Client: The target is a phytanoyl-CoA dioxygenase family protein from Oxalobacteraceae.

Target sequence: GSGLHWDVSLAQPMPDKFQGLLYLTDCGHRDGAFHCVPGFHRQLADWLQQLPAGANPRETAEKTLVPQAVPGNAGDFVIWHQALPHCATPNYGNKPRIVQYLTYIPDEHSDHEVWI

Starting minibinder: MIRIELSLPVSEMSDEQLERIVRSVAEAFGARRVRAEVDRERNRLTIELEDGDWDLAVVRIPFSLRR

Modelled complex:
């Protein structure tokens, strides 16, 4: 699989909350950069409705969506809407690791929320 | 209001660096009213934007932490 995932519940509607990371080193698209499916946050609700009955959305995303790298230089921020599927490739090769920072705003409904 | 939480090595960063991050984020999202909270114990920077435009998929904000 692609490793694409969400760190939050997919229950609809999703609030406008954002997550982010800071590149501590220069990272090209082959250096463990942040990956995502650009624009997919706007498609998520419709995509969920179109899934076959019983399909697992997280597994389906890993099998069917194709991530793209978002490279950056040291000091660059990548900030993304929490509905955006994303992954990071481990950087054990040519450059120091990316420190991935996840931003999560506590949701007062999380103790009632069905995780999907 | 929109809240962004960043996990950063805040304990190793100057106030000037953090202020530049806050300003850069606010500018990227078109927000004029911004508030920030620094938690050095948890290495967290929280940015609250009152009037930002959040139709963005992903934002890359270039700047240098070294300067």
């Amino acid at each position: 699989g692609s490793g694409l995932h969400w760190d939050v519940s997919l229950a609809q509607p999703m609030p406008d909350k954002f997550q982010g990371l800071l590149y501590l080193t220069d990272c090209g698209h082959r250096d463990g950069a942040f990956h995502c499916v650009p624009g997919f946050h706007r498609q998520l609700a419709d995509w969920l409705q179109q899934l076959p009955a019983g399909a697992n959305p997280r597994e389906t995303a890993e099998k069917t969506l194709v991530p793209q790298a978002v490279p950056g230089n040291a000091g660059d921020f990548v900030i993304w809407h929490q509905a955006l599927p994303h992954c990071a490739t481990p950087n054990y090769g040519n450059k120091p690791r990316i420190v991935q920072y996840l931003t999560y705003i506590p949701d007062e409904h999380s103790d009632h929320e069905v995780w999907i | 209001m929109i809240r962004i939480e960043l996990s950063l090595p805040v304990s190793e960063m100057s106030d000037e660096q953090l202020e530049r991050i806050v300003r850069s984020v606010a500018e990227a999202f078109g927000a004029r009213r911004v508030r920030a909270e620094v938690d050095r114990e948890r290495n967290r920077l929280t940015i609250e934007l009152e009037d930002g435009d959040w139709d963005l998929a992903v934002v890359r904000i270039p700047f240098s932490l070294r300067r």

Consultant: All structures and outcomes here are computed predictions, not measurements.

Client: I'm thinking about S7->F + A57->L, in the binder's first strand and a loop. Worth it?

Consultant: The starting design, our template, has no reliable placement on the target, so what S7 and A57 touch is unknown. Probably not; binding is predicted to fall. The greasier candidate has no reliable placement either, and contacts cannot explain the loss.

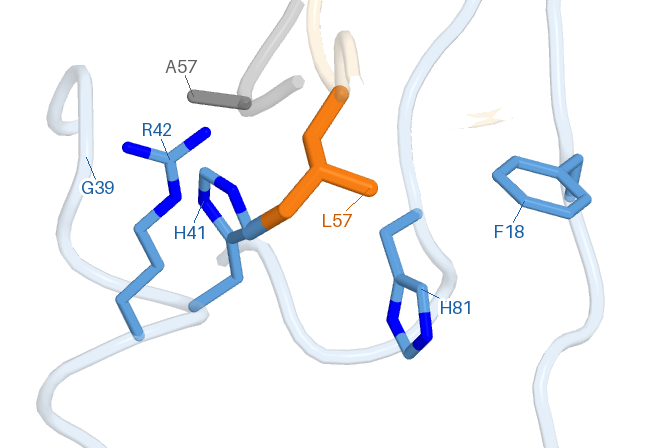
Binder A57->L, with the old side chain gray, the new one orange, and target residues including G39, H41 and H81 blue. Each close-up shows one of several predicted models, with close polar atoms joined by dashes; a bond that most other predictions lack is treated as absent in the text.

Client: Does A57->K + L65->Q, both in loops, weaken or strengthen the association?

Consultant: Neither old residue has assignable contacts. The pair is predicted to weaken it. It adds a charge and removes a hydrophobic side chain, but the pose stays uncertain and neither substitution can be blamed alone.

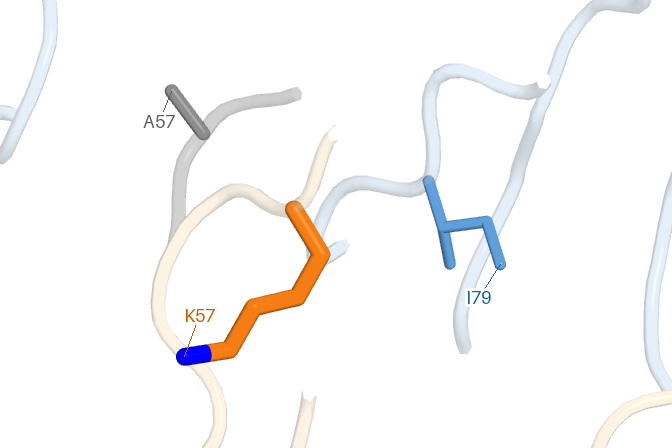
Binder A57->K near target I79, with the old binder laid onto the new pose.

Client: Would S7->Y + D55->I + R60->K be preferred over the template?

Consultant: These sit in the first strand, a loop and the fourth strand, with partners unknown. No, the template is predicted to bind better. The candidate finds no dependable pose, leaving the cause open.

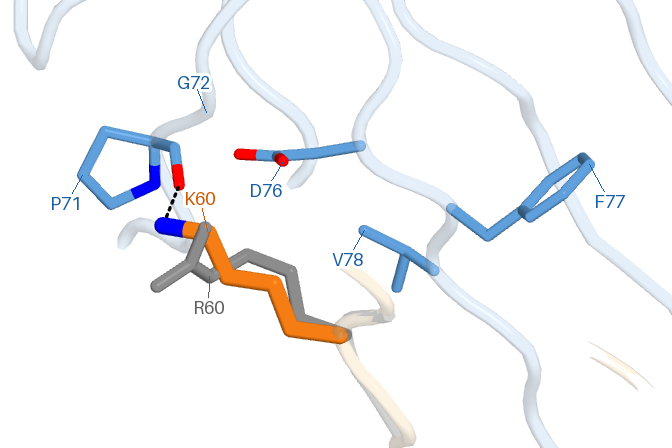
Binder R60->K beside target P71, D76 and V78.

Client: Is L6->Y + R60->K worth making?

Consultant: Both are strand positions whose contacts are unresolved. Probably not; weaker binding is expected. Docking remains unsettled. R60->K features in two losses, but always in company, so its share is unclear.

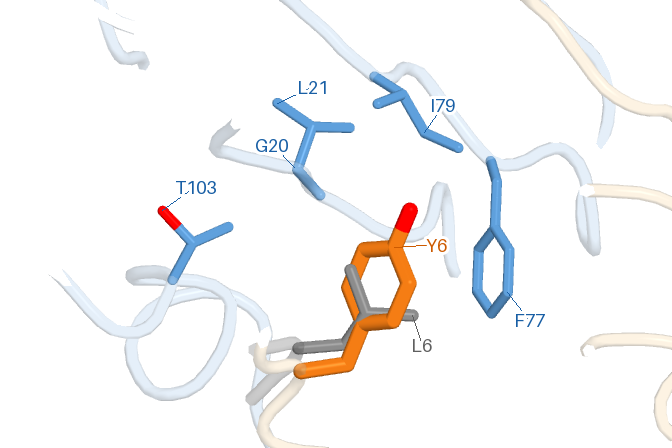
Binder L6->Y beside target F77, I79 and T103.

Client: Does V58->S weaken or strengthen binding?

Consultant: V58 is in the fourth strand, with no trustworthy contacts. The prediction is that it weakens it. No clear pose emerges, though losing a hydrophobic, strand-favoring side chain is a plausible cost.

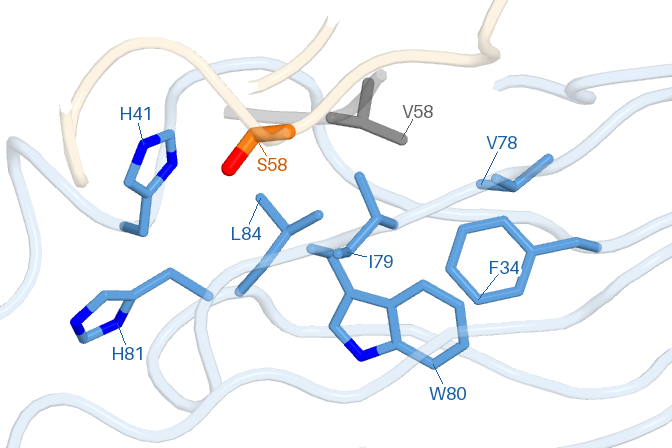
Binder V58->S among target F34, W80 and L84.

Client: Would R3->K + V58->I engage the target better than the template?

Consultant: The partners of these strand residues are also undefined. No; neither design is predicted to bind better, so the template stays. The pose is still doubtful. Both substitutions preserve side-chain character, which may explain the similar result.

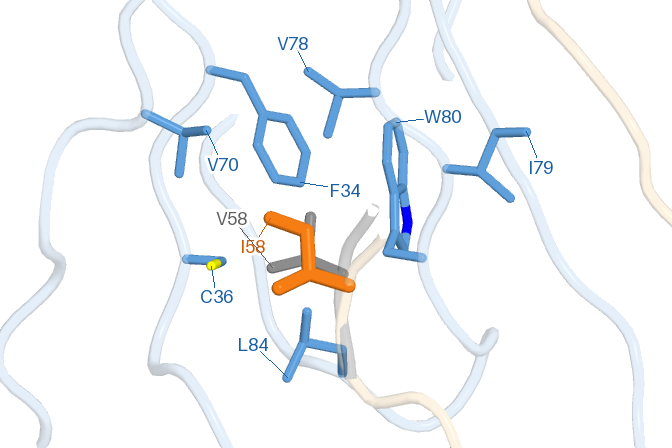
Binder V58->I among target C36, W80 and L84.

Client: I'm considering F29->M + F63->L, in the first helix and a loop. Worth it?

Consultant: Neither phenylalanine can be placed against the target. Probably, yes. A gain in binding is predicted, and this becomes the template. There is now a credible pose, with binder M29 against target F18 and binder L63 against target G75. Slimmer hydrophobic side chains may fit more easily than rings, though this candidate cannot divide the credit.

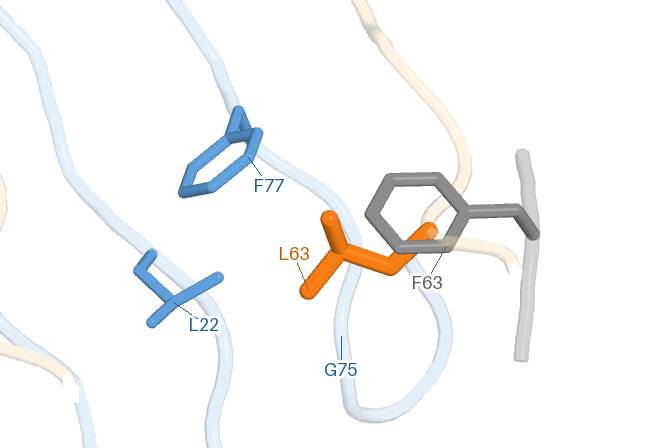
Binder F63->L beside target L22, G75 and F77.

Client: Does A57->S weaken or strengthen the association?

Consultant: A57 rests against target H41 and shares a backbone hydrogen bond with target H81. Serine is predicted to weaken it, and the pose becomes uncertain. Perhaps the hydroxyl is poorly accommodated in this version of the loop.

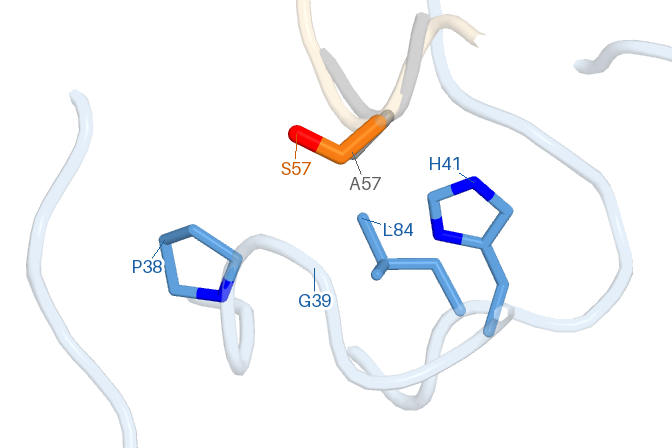
Binder A57->S near target P38, G39 and H41.

Client: Would I2->L be preferred over the template?

Consultant: I2, in the first strand, lies against target F18. No, the template is predicted to bind far better. The candidate loses its defined placement. Only the branching changes, so shape may matter here, but the contacts don't explain so large a drop.

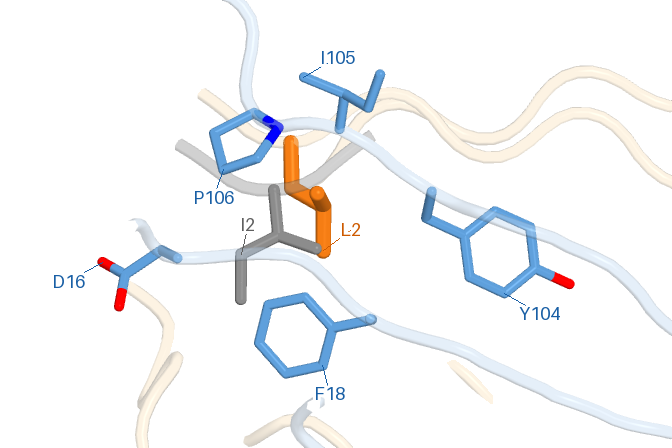
Binder I2->L near target F18, I105 and P106.

Client: What about S64->N? Worth it?

Consultant: This loop serine makes no lasting contact with the target. Probably not; binding is predicted to fall sharply. The binder no longer docks convincingly, possibly through an indirect effect on loop shape.

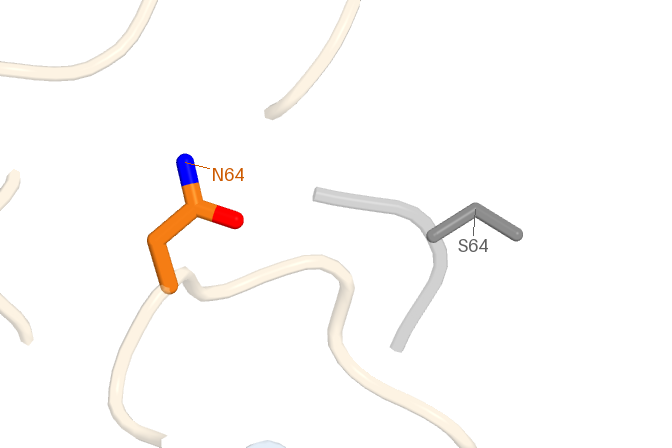
Binder S64->N, laid onto the earlier pose, with no target residue close enough to draw.

Client: Does D53->N + A57->S + S64->N weaken or strengthen binding?

Consultant: Loop residues D53 and S64 have no steady partners, while A57 meets target H41 and H81. The trio is predicted to strengthen it, and all three enter the template. S57 keeps the backbone bond to target H81 and adds a hydrogen bond to the backbone of target G39. N64 just grazes target G75, and N53 has no persistent contact. Elsewhere, binder I4, L56 and V58 gain packing against target F77, F18 and C36, respectively.

Two of these substitutions lose on their own, so the effects appear interdependent. Removing the charge at binder position 53 might let its loop settle differently, but no candidate isolates that substitution.

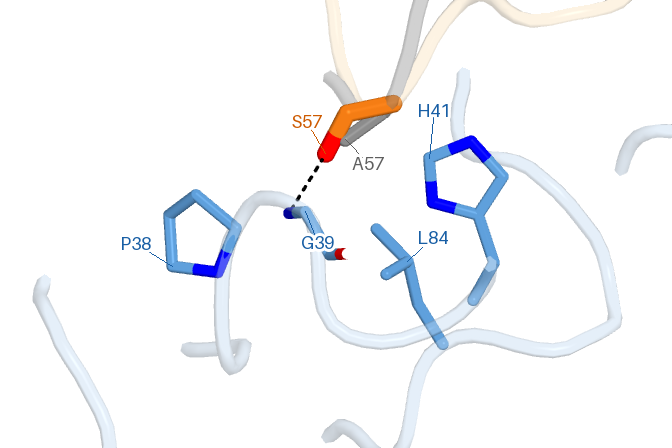
Binder A57->S with target G39, H41 and L84.

Client: Would I2->L be preferred over this template?

Consultant: I2 still touches target F18. Yes, leucine is now predicted to bind better, and it is carried forward. It keeps that contact and also reaches target I105. The same substitution is very costly on the previous template, so the loop substitutions may position the binder where leucine's shape is useful.

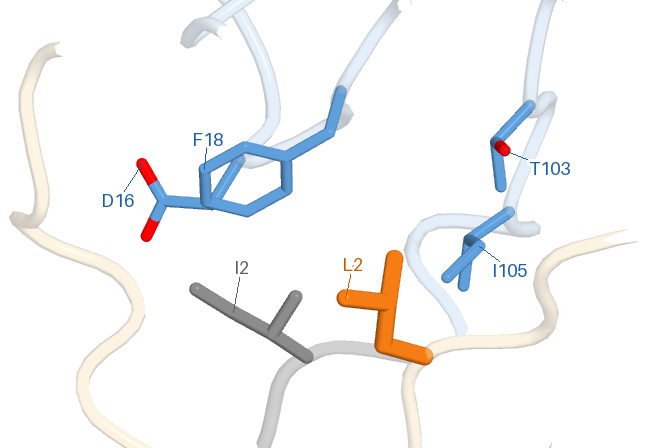
Binder I2->L with target D16, F18 and I105.

Client: I'm thinking about L63->F. Worth it?

Consultant: L63 bonds backbone to backbone with target G75 and leans on target F77. Probably not; a large loss of binding is predicted. Restoring phenylalanine leaves no reliable pose, perhaps because the rigid ring crowds this site. That suggests leucine contributes to the earlier gain from F29->M + F63->L.

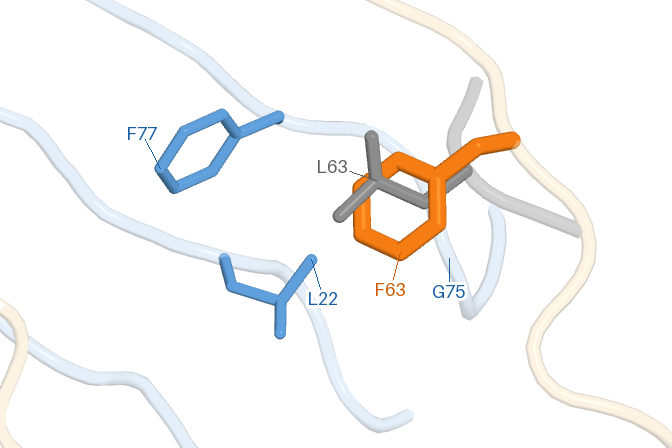
Binder L63->F beside target L22, G75 and F77.

Client: Does R60->W weaken or strengthen the association?

Consultant: From the fourth strand, R60 forms a salt bridge with target D76, lies along target D76 and V78, and hydrogen-bonds to the backbone of target P71. Tryptophan is predicted to weaken it greatly. The placement turns uncertain, probably because a bulky neutral ring cannot replace arginine's charge and reach.

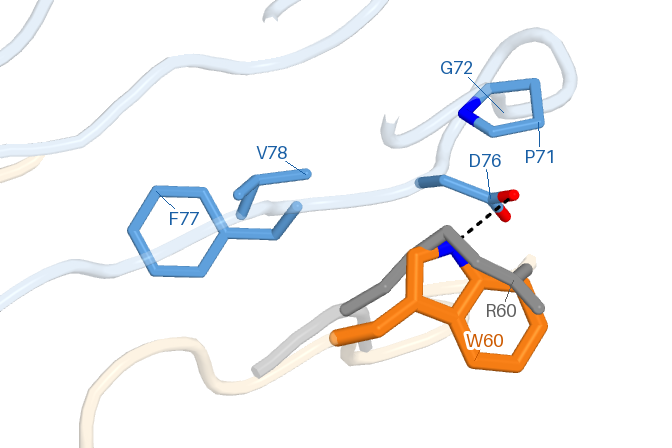
Binder R60->W beside target P71, D76 and V78.

Client: Would L2->K be preferred for engaging the target?

Consultant: L2 nestles against target F18 and I105. No, the template is expected to bind far better. The candidate has no settled pose. A charged amine is likely a poor match for those hydrophobic neighbors.

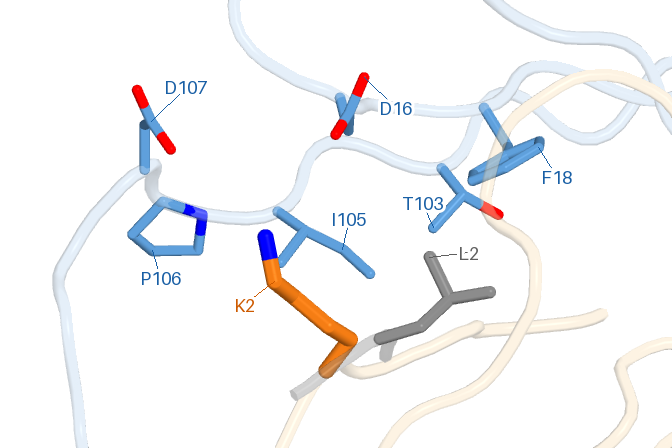
Binder L2->K, laid onto the earlier pose, near target F18, I105 and D107.

Client: Is V59->L + L65->K worth making?

Consultant: V59, in the fourth strand, pairs its backbone with target I79, and loop residue L65 touches target G75. Probably not; binding is predicted to drop steeply. L59 keeps the backbone bond and adds packing against target I79, but K65 finds no stable partner.

The interface also shifts. Binder I4 trades target F77 for T103, and binder L8 and I21 pick up target Y101 and F77. Binder M29 loses target I79, and the backbone hydrogen bond between binder D55 and target H41 disappears. The new contacts apparently fail to make up for the lost ones, and either substitution could be responsible.

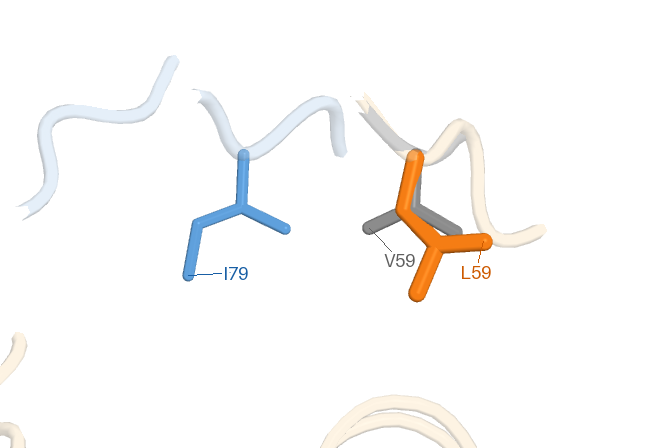
Binder V59->L beside target I79.

Client: Does L65->W weaken or strengthen binding?

Consultant: L65 rests on target G75. Tryptophan is predicted to strengthen it and joins the template. W65 retains that contact and extends to target L22. Glycine has no side chain, so a broad ring can plausibly lie over it while reaching the hydrophobic leucine.

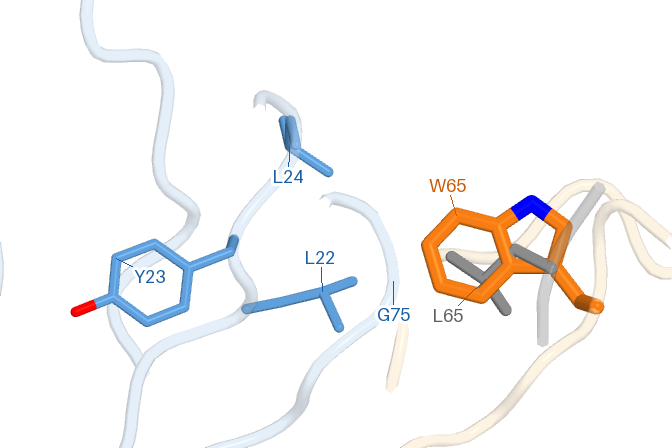
Binder L65->W beside target L22, L24 and G75.

Client: Would S57->N be preferred over the template?

Consultant: S57 hydrogen-bonds to the backbones of target G39 and H81. No, the template is predicted to bind much better. Asparagine leaves the pose unresolved; its longer side chain may not fit where serine meets the target's backbone.

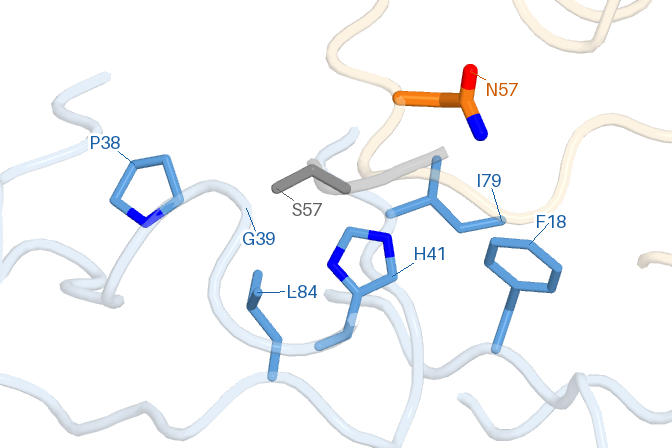
Binder S57->N, laid onto the earlier pose, near target P38, G39 and H41.

Client: Which design comes out best overall?

Consultant: The one carrying I2->L + F29->M + D53->N + A57->S + F63->L + S64->N + L65->W. It is predicted to bind far better than the start, with a confidently modelled interface.

Final sequence: MLRIELSLPVSEMSDEQLERIVRSVAEAMGARRVRAEVDRERNRLTIELEDGNWDLSVVRIPLNWRR

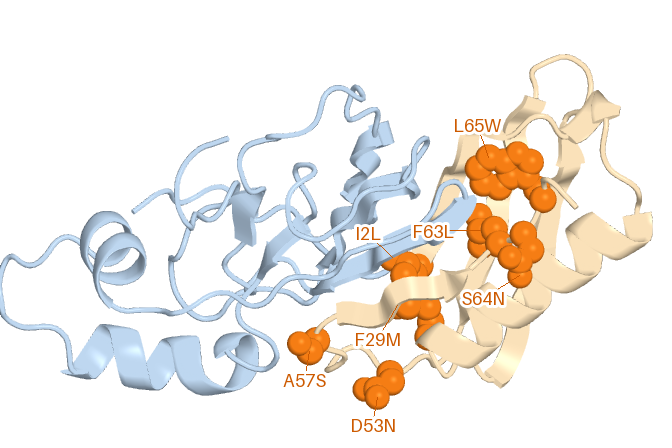
The final complex, with the target pale blue, the binder pale orange, and side chains that differ from the start as orange spheres.

Client: So what does this target want from a binder?

Consultant: The predictions favor strand pairing, with the backbones of binder S57, V59, I61 and L63 bonded to target H81, I79, F77 and G75, respectively. Hydrophobic side chains surround that seam: binder I4, L6, I61 and L63 cover target F77, binder M29 meets target F18 and I79, and binder V58 sits against target C36, P38, W80 and L84. Complementary charges complete it, with binder R60 bridging to target D76 and binder D55 to target R42.

On the binder, the favored choices are leucine at 2, which ends up against target F18, Y104 and P106; a small residue at 57; a branched hydrophobic one at 58; arginine at 60; leucine at 63; and tryptophan at 65, reaching target L22.

The predictions argue against lysine at 2, anything larger than serine at 57, serine at 58, tryptophan at 60 and phenylalanine at 63. They also favor keeping binder N53, S57 and N64 together, since S57, N64 and L2 each appear in an improved candidate only when that whole trio is present.